The starting design was an 80-residue minibinder, an N-terminal loop followed by three helices, that lay with its first helix across a bacterial replication initiator A N-terminal domain-containing protein. All structures and binding effects described here were predicted by computation, and none was measured in an experiment.

Target sequence: MKTFCKLTAQSPAASYVPLPRFLLQDEALRDISNDAKVLYALLLDRASISRQNGYVEPDGTIRLYFTLEQAQTKLHRSRQSATRIFRELEYSGLIIRRKQGLGKPALITLNYPADAKLIAKEGEDAQA

Starting binder sequence: DEEDEYEYEDDEDFQLDLSNAVFEVREKFKEGKLSKEQALDKLMYDFLELFKGVKDPKLAIEARNDFMYVYSKLAKEASQ

Predicted complex (target, then binder):
């Protein structure tokens, strides 16, 4: 049986996957699916780990891998759905997948809207 | 449900997904999570699922050739 607690001012923070506000607010991104928005957030979260581990190309591009199976597992979707969801992100311009030859995983580059408001790294505080 | 209606436009499109599937299987084999036979069976299964999105007969020939290439390569790697 699932039990719940009331969220109060004294509750500790839960962990989270970052979902940028531009995914919810940008008119040009209105038509991508919620699954695609969640996948982007998962990719952004993965990119943070990759950056910390030094998987960064000489030009600063973060080298990111994320498989269809990982997307299926995290999103609770079929392989065909995961394929379509990745294509949604590509078509929207939010990701680029560069093939590396038959049998090698695609290298993913994350993009963001040029007019997006970006926030400081960790240490950001509550906004008024 | 009918959520899975993706259709591949060309071989480059198909190769991207097939390549990711091979990578997933190869990593599990290296980690000892799959035997050689299990790895090859999983790759076959993953290919067949991807192949559902292949509707053009010309693309089907290319996709089959892509699969034969990666299957034989994985079989060779798993025999070492």
């Amino acid at each position: 049986m699932k039990t719940f607690c009331k969220l109060t001012a004294q509750s500790p923070a839960a962990s989270y996957v970052p979902l940028p506000r531009f995914l919810l607010q940008d008119e040009a991104l209105r038509d991508i699916s919620n699954d695609a928005k969640v996948l982007y957030a998962l990719l952004l979260d993965r990119a943070s780990i990759s950056r910390q581990n030094g998987y960064v190309e000489p030009d600063g591009t973060i080298r990111l891998y994320f498989t269809l199976e990982q997307a299926q597992t995290k999103l609770h979707r079929s392989r065909q759905s995961a394929t379509r969801i990745f294509r949604e992100l590509e078509y929207s311009g939010l990701i680029i997948r560069r093939k590396q030859g038959l049998g090698k995983p695609a290298l993913i580059t994350l993009n963001y809207p040029a007019d997006a408001k970006l926030i400081a790294k960790e240490g950001e505080d509550a906004q008024a | 449900d009918e959520e899975d209606e993706y259709e591949y436009e060309d071989d480059e499109d198909f190769q991207l997904d097939l390549s990711n599937a091979v990578f997933e299987v190869r990593e599990k084999f290296k980690e000892g999570k799959l035997s050689k036979e299990q790895a090859l069976d999983k790759l076959m299964y993953d290919f067949l699922e991807l192949f559902k999105g292949v509707k053009d007969p010309k693309l089907a020939i290319e996709a089959r050739n892509d699969f034969m290439y990666v299957y034989s390569k994985l079989a060779k790697e798993a025999s070492q």

Along that first helix, binder Asp13 and Asp17 formed salt bridges with target Arg87, and Asp17 also reached target Arg97. Binder Ser19 and Asn20 hydrogen-bonded to the target backbone at Gly103 and Ala106, while binder Phe23 and Glu24 met target Thr67. From the binder's loop, Tyr6 rested against target Thr83, Arg84 and Arg87. The second helix faced target Arg79, and the third touched target Leu102. Every mutation below was made in the binder, on the running best, which at first was this design.

The first variant changed Glu12 to Asp and Asn20 to Asp, and it ranked far better. Glu12 had only leaned on target Lys99, whereas the shorter Asp12 formed a salt bridge with it. Asp20 kept the hydrogen bond to the backbone of target Ala106, added one to that of target Leu68, and touched target Thr67. A carboxylate is a good acceptor for backbone amides, so either mutation may have helped offset the loss of a salt bridge between binder Glu24 and target Arg79. Both were carried forward.

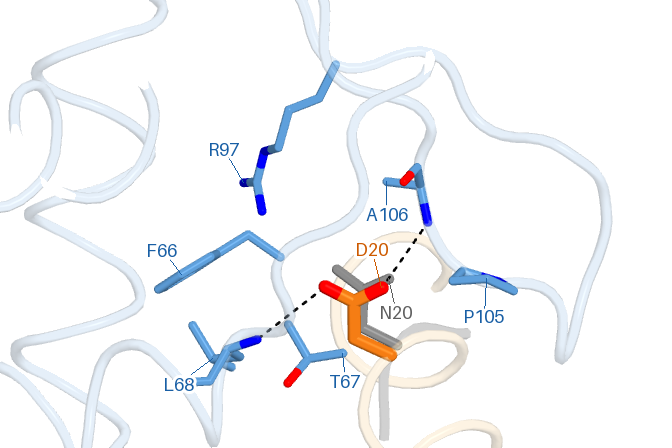
Asn20 to Asp near target Thr67, Leu68 and Ala106, with the old side chain gray, the new one orange and target residues blue. Only one of the repeated predictions is pictured each time, with dashes for its possible hydrogen bonds; only those that persist from model to model count as bonds in the text.

With Asp12 to Gly and Leu18 to Phe, computed binding went down. Phe18 made fuller contact with target Leu102 than leucine had, but Gly12 gave up the salt bridge to target Lys99, and binder Tyr6 lost its hold on target Thr83 and Arg87. These losses probably outweighed the added packing, and neither mutation was kept.

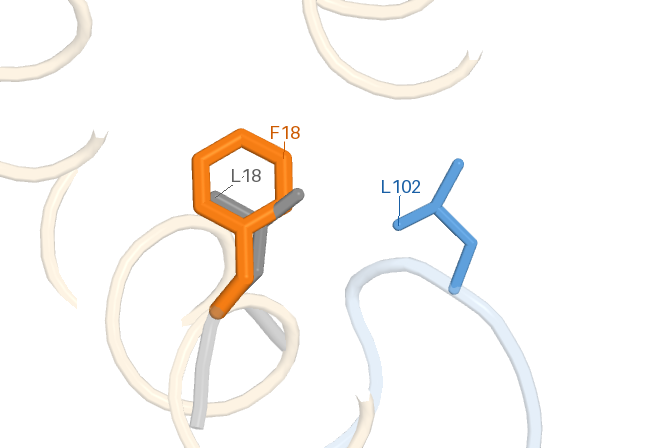
Leu18 to Phe beside target Leu102.

The pairing of Asp4 to Ser with Val22 to Ile was computed to be favorable and became the running best. Val22 had rested on target Gly103, and isoleucine, larger by one carbon, reached target Leu102 as well. Asp4 had only grazed target Gln80 and Arg84, and Ser4 made no lasting contact. Better cover of the target loop is a plausible cause, although the mutations were not tested apart.

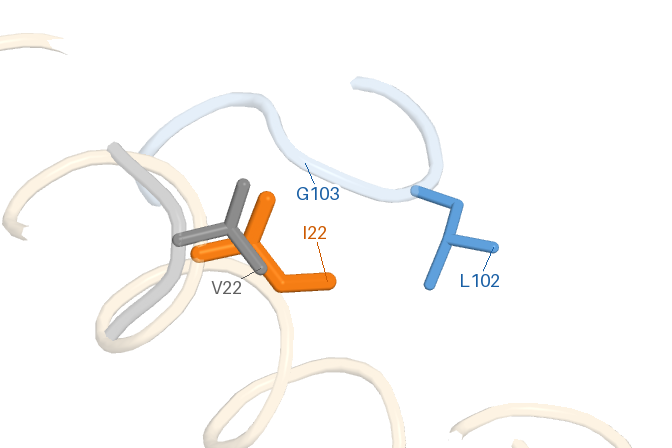
Val22 to Ile beside target Leu102 and Gly103.

A variant combining Glu5 to Leu, Asp12 to Glu, Lys42 to Phe and Glu49 to Arg ranked far worse and was dropped. It could not be placed reliably on the target, so its contacts are unknown. In the running best, Glu5 touched target Gln80, and Asp12 and Lys42 formed salt bridges with target Lys99 and Glu69, respectively. Disturbing those pairs while bringing a positive charge near target Arg79 may have spoiled the charge match.

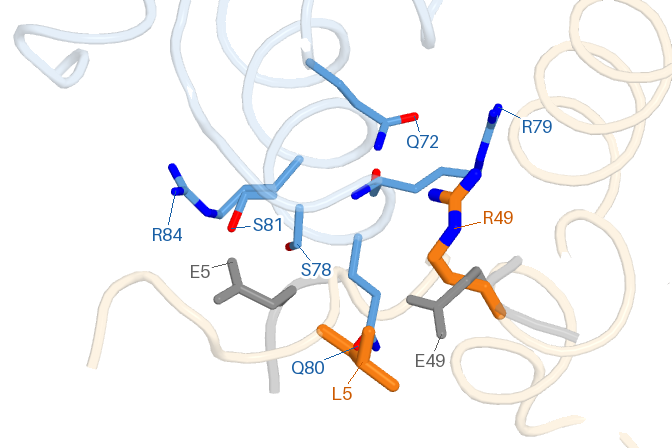
Glu49 to Arg and Glu5 to Leu, overlaid on the earlier pose, with target Arg79, Gln80 and Arg84.

Leu18 to Met and Lys52 to Asn left predicted affinity about the same, and the running best stood. Position 18 lost a faint contact with target Leu102, while position 52 brushed target Gln80 with either side chain. Both lay at the margin of the interface, which may explain their tolerance.

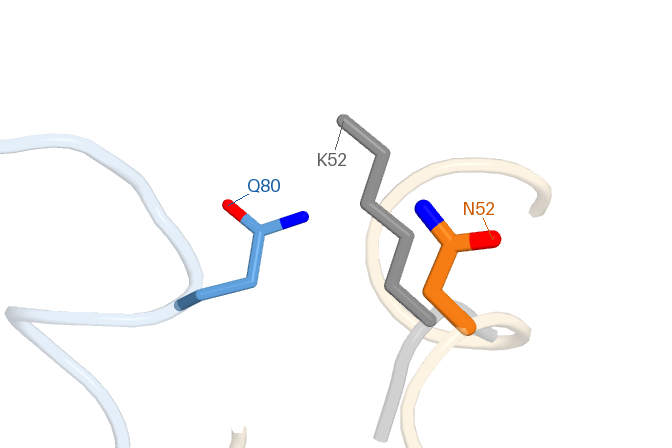
Lys52 to Asn near target Gln80.

When Tyr6 to Phe, Asp20 to Tyr, Glu24 to Ala and Lys42 to Arg were made together, computed binding went down sharply, and the set was discarded. No dependable pose emerged. The mutations removed groups that had hydrogen-bonded to the target: Tyr6 to target Arg87, Asp20 to the backbone, and Glu24 to target Thr67. A tyrosine ring may also have been too bulky for the site at position 20.

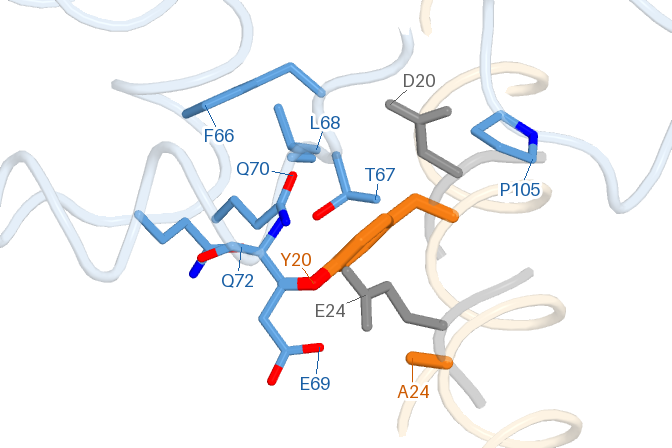
Asp20 to Tyr and Glu24 to Ala with target Thr67, Leu68 and Glu69.

For Glu5 to Asp, Tyr6 to Ala, Ser19 to Met and Phe23 to Asn, the predicted effect was strongly negative, and none was retained. The binding geometry was uncertain, leaving only the old contacts as a guide. Ser19 had hydrogen-bonded to the target backbone at Gly101 and Gly103, a role poorly suited to methionine. Removing the ring of Phe23 from target Thr67 and Pro105, and that of Tyr6 from target Thr83 and Arg87, probably added to the cost.

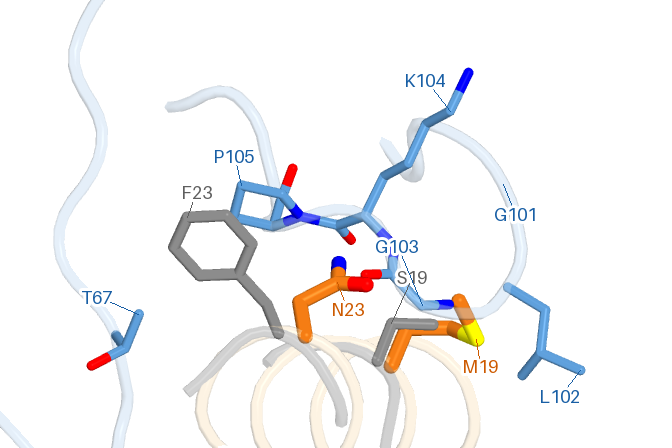
Ser19 to Met and Phe23 to Asn, overlaid on the earlier pose, with target Thr67, Gly101, Gly103 and Pro105.

Tyr8 to Phe with Leu18 to Phe ranked about level with the running best and was not adopted. The binder sat differently: position 8 left target Thr83, and position 18 grazed target Arg87 instead of Leu102. Because the pose changed, the result says little about either ring in the original arrangement.

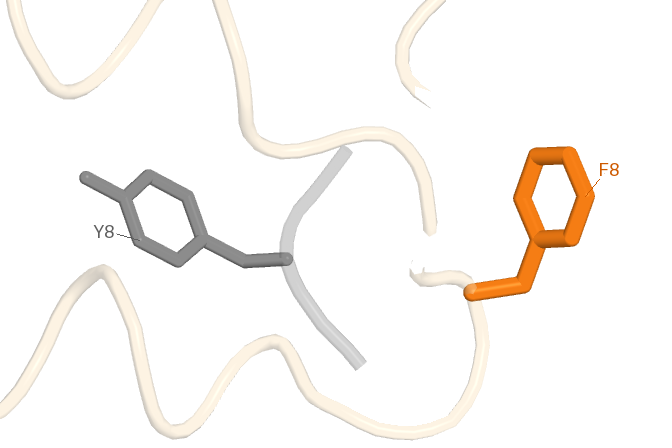
Tyr8 to Phe, with the old binder overlaid on the new pose and no target residue near enough to draw.

After Tyr6 to Val, Asp13 to Glu, Ser19 to Asp and Ile22 to Val, predicted affinity was much lower, so the running best stayed. Val6 still touched target Arg87 and Glu13 still paired with its charge, but each position lost a hydrogen bond to it, and binder Asp17 lost its salt bridge there. Asp19 bonded to the backbone of target Gly103 but not Gly101, and Val22 fell short of target Leu102. Small losses at two sites appear to have added up.

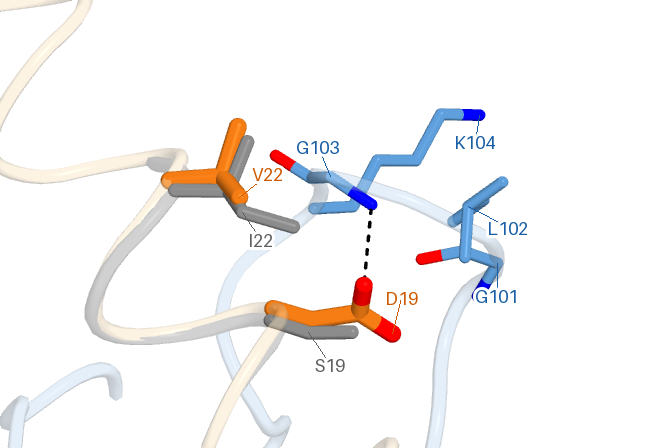
Ser19 to Asp and Ile22 to Val with target Gly101, Leu102 and Gly103.

Changing Tyr6 to Arg and Phe23 to Met was computed to be unfavorable, and the pair was set aside. In an altered pose, Arg6 lay near the like charge of target Lys99, while Met23 touched target Ile96 in place of Thr67 and Pro105. Arginine seems a poor fit for the basic patch that tyrosine had occupied, though either mutation could have moved the binder.

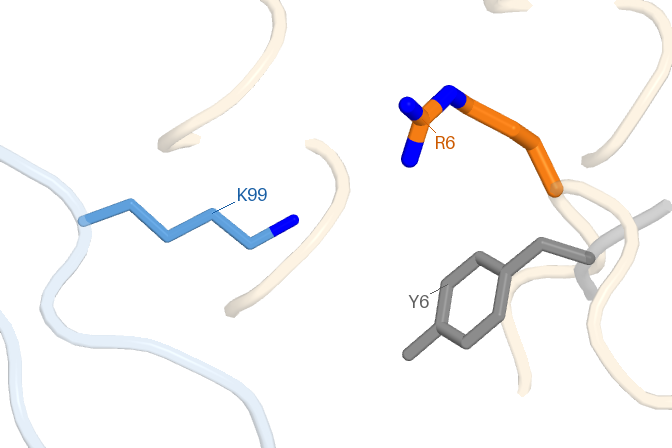
Tyr6 to Arg near target Lys99, with the old binder overlaid on the new pose.

The variant with Glu5 to His and Glu24 to His ranked far worse and was not kept. His5 preserved the contact with target Gln80. His24 removed a negative charge from beside target Glu69, but gave up the hydrogen bond and packing with target Thr67. Binder Lys28 also lost its salt bridge to target Glu69, and binder Leu16 came away from target Arg97 and Ala106. Any relief of repulsion was apparently worth less than these contacts.

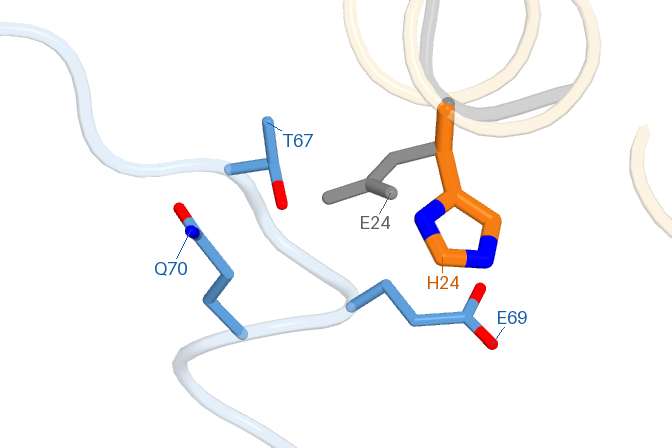
Glu24 to His with target Thr67, Glu69 and Gln70.

Tyr6 to Gln and Gly53 to Ser sent computed binding far down and were discarded. Gln6 rested on target Arg84, without the tyrosine's contacts to target Thr83 and Arg87, and binder Asp17 lost a hydrogen bond to target Thr83. Position 53 had no stable contact before or after. That points toward the missing tyrosine, although an effect of Ser53 on the binder's own fold cannot be excluded.

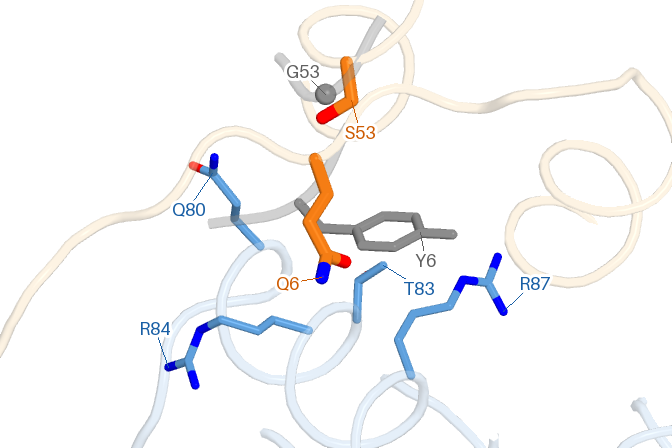
Tyr6 to Gln and Gly53 to Ser with target Gln80, Thr83, Arg84 and Arg87.

Together, Asp13 to Gln, Gln15 to Asp, Phe23 to Met and Gly53 to Asn were computed to be highly unfavorable and went no further. No trustworthy complex was obtained. Neutral Gln13 could not replace the salt bridge to target Arg87, and the contacts of Gln15 with target Lys99 and of Phe23 with target Pro105 may have suffered too.

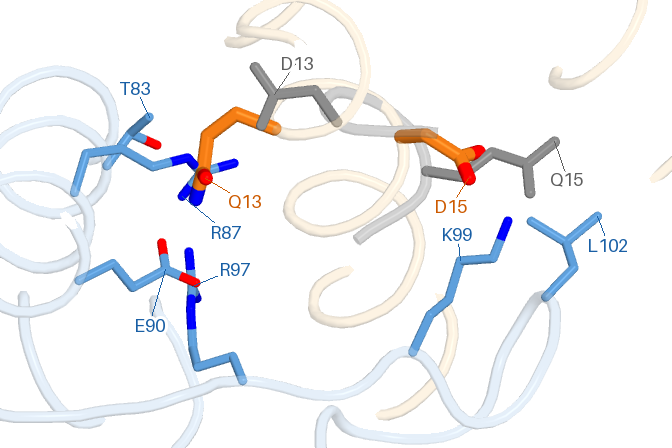
Gln15 to Asp and Asp13 to Gln, overlaid on the earlier pose, with target Arg87, Lys99 and Leu102.

With Glu2 to Asp, Tyr8 to Phe, Leu16 to Met and Val70 to Ala, predicted affinity was higher, and all four entered the running best. Asp2 formed a salt bridge with target Arg84, where Glu2 had made no lasting contact, and Phe8 stayed on target Thr83. Met16 retained target Arg97 and Lys99 but not Ala106, and Ala70 no longer reached target Leu102. Binder Asp20 traded its bond to target Ala106 for packing against target Leu68. The new charge pair may explain the gain, but it was not tested alone.

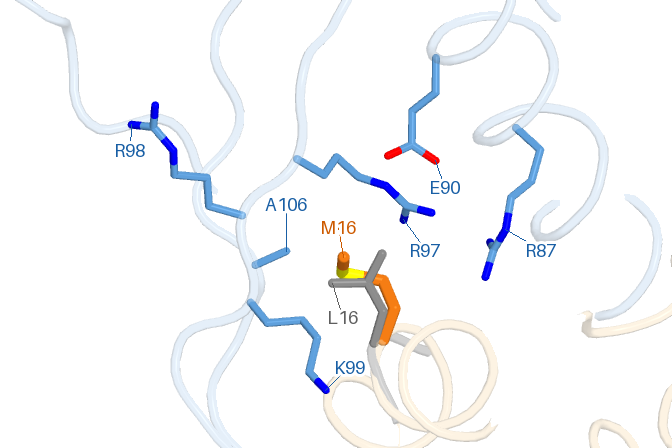
Leu16 to Met with target Arg97, Lys99 and Ala106.

The predicted effect of Ser4 to Asn and Phe23 to Tyr was roughly neutral, and neither was taken up. Tyr23 lay on target Thr67 and Pro105 as phenylalanine had. Position 4 gained a backbone hydrogen bond with target Arg84, perhaps balanced by the loss of one between binder Gln15 and target Lys99.

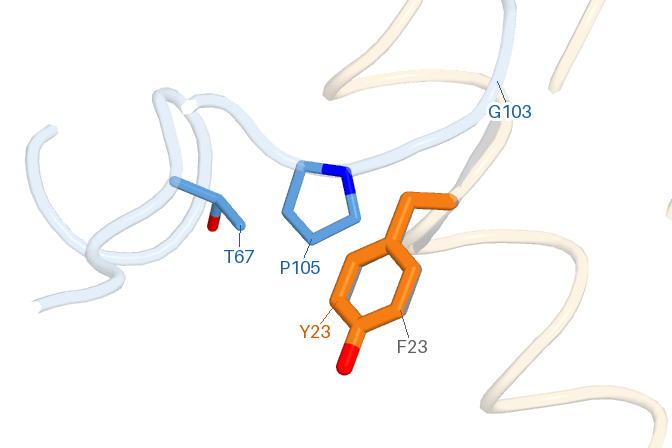
Phe23 to Tyr with target Thr67, Gly103 and Pro105.

Combining Phe23 to Tyr with Phe67 to Tyr left computed binding essentially unchanged and the running best in place. Binder position 67 had no persistent target contact with either ring, and Tyr23 again preserved the packing, although binder Tyr6 lost a hydrogen bond to target Tyr91. The extra hydroxyl at position 23 thus seemed tolerated, without evident benefit.

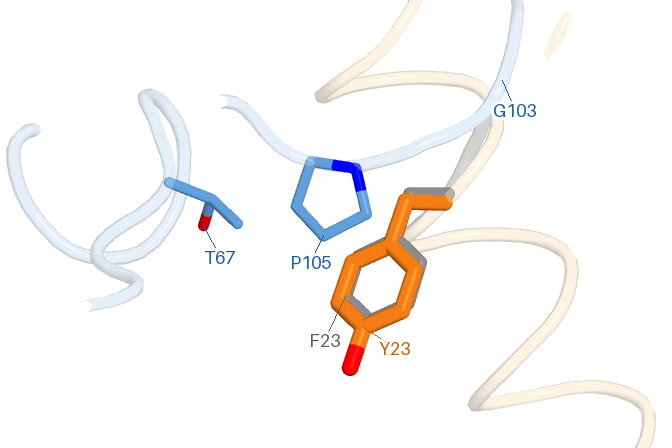
Phe23 to Tyr beside target Thr67 and Pro105, with target Gly103 also drawn.

Gln15 to Glu, made alongside Phe23 to Tyr, ranked worse and was not carried forward. Glu15 replaced a hydrogen bond to target Lys99 with a salt bridge and bonded to the backbone of target Leu102. Tyr23 packed as before, while binder Asp20 lost its packing against target Leu68. The neutral results with Tyr23 cast suspicion on Glu15, but the contacts do not readily explain the decline.

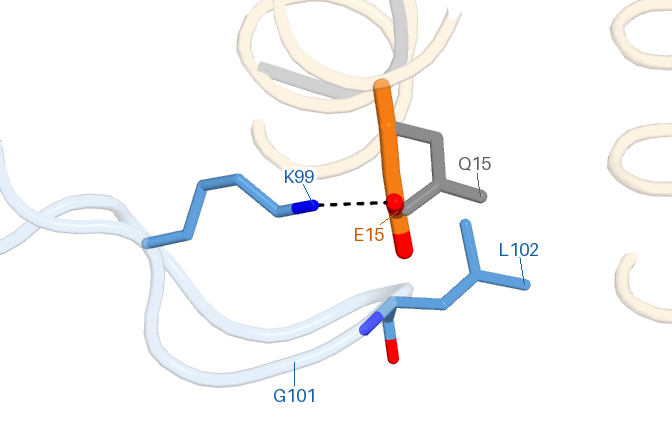
Gln15 to Glu with target Lys99, Gly101 and Leu102.

Ser4 to Leu, Asp20 to Thr, Lys28 to Tyr and Leu50 to Val gave a much lower predicted affinity and were dropped. Where this variant would sit was unclear. It lacked the Asp20 carboxylate at the backbone of target Leu68 and the Lys28 charge that paired with target Glu69, and it shortened a side chain that had rested on target Arg79. Any of these could have contributed.

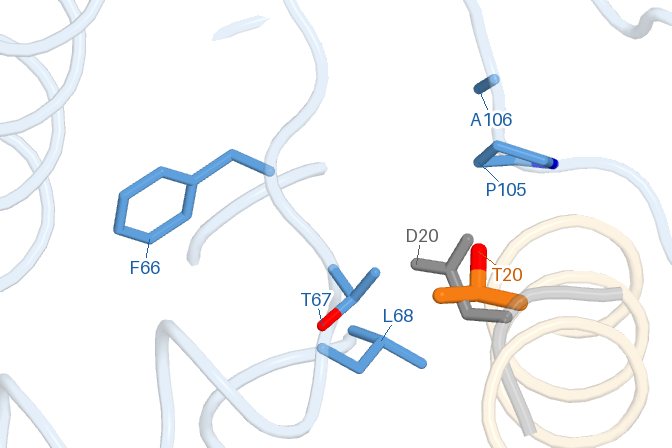
Asp20 to Thr, overlaid on the earlier pose, with target Thr67, Leu68 and Ala106.

The best design overall carried Glu2 to Asp, Asp4 to Ser, Tyr8 to Phe, Glu12 to Asp, Leu16 to Met, Asn20 to Asp, Val22 to Ile and Val70 to Ala. It ranked far better than the starting design, and its interface was predicted with confidence.

Final binder sequence: DDESEYEFEDDDDFQMDLSDAIFEVREKFKEGKLSKEQALDKLMYDFLELFKGVKDPKLAIEARNDFMYAYSKLAKEASQ

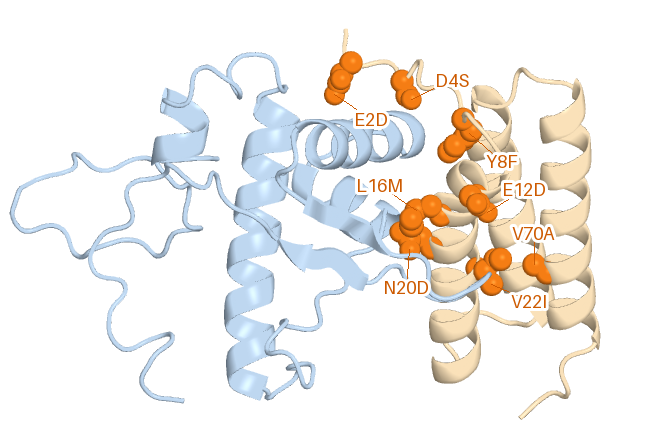
The final complex, with the target pale blue, the binder pale orange and side chains that differ from the start as orange spheres.

Against this target, the predictions favor a binder whose first helix presents short acidic side chains to a basic surface: Asp12 to target Lys99, Asp13 to target Arg87, and Asp17 to target Arg87 and Arg97. Farther along, they favor polar groups that fit specific hydrogen bonds, with Ser19 at the backbone of target Gly103, Asp20 at that of target Leu68, and Glu24 at target Thr67. The preferred packing comes from Ile22 over target Leu102 and Gly103, Phe or Tyr at position 23 over target Thr67 and Pro105, and Tyr6, which offers the target's Arg87 region both a ring and hydrogen bonds. At the edges, binder Asp2 and Asp46 complement target Arg84 and Arg79, and binder Lys28 and Lys42 complement target Glu69.

The predictions argue against replacing binder Tyr6, Asp13, Ser19, Asp20 or Glu24, or removing the ring at position 23. Every variant that did so ranked worse, though always with other mutations present. Binder positions 4, 18, 52 and 67 appeared more forgiving. An added salt bridge did not by itself ensure higher predicted affinity, so the predictions favor preserving this central network when seeking new contacts.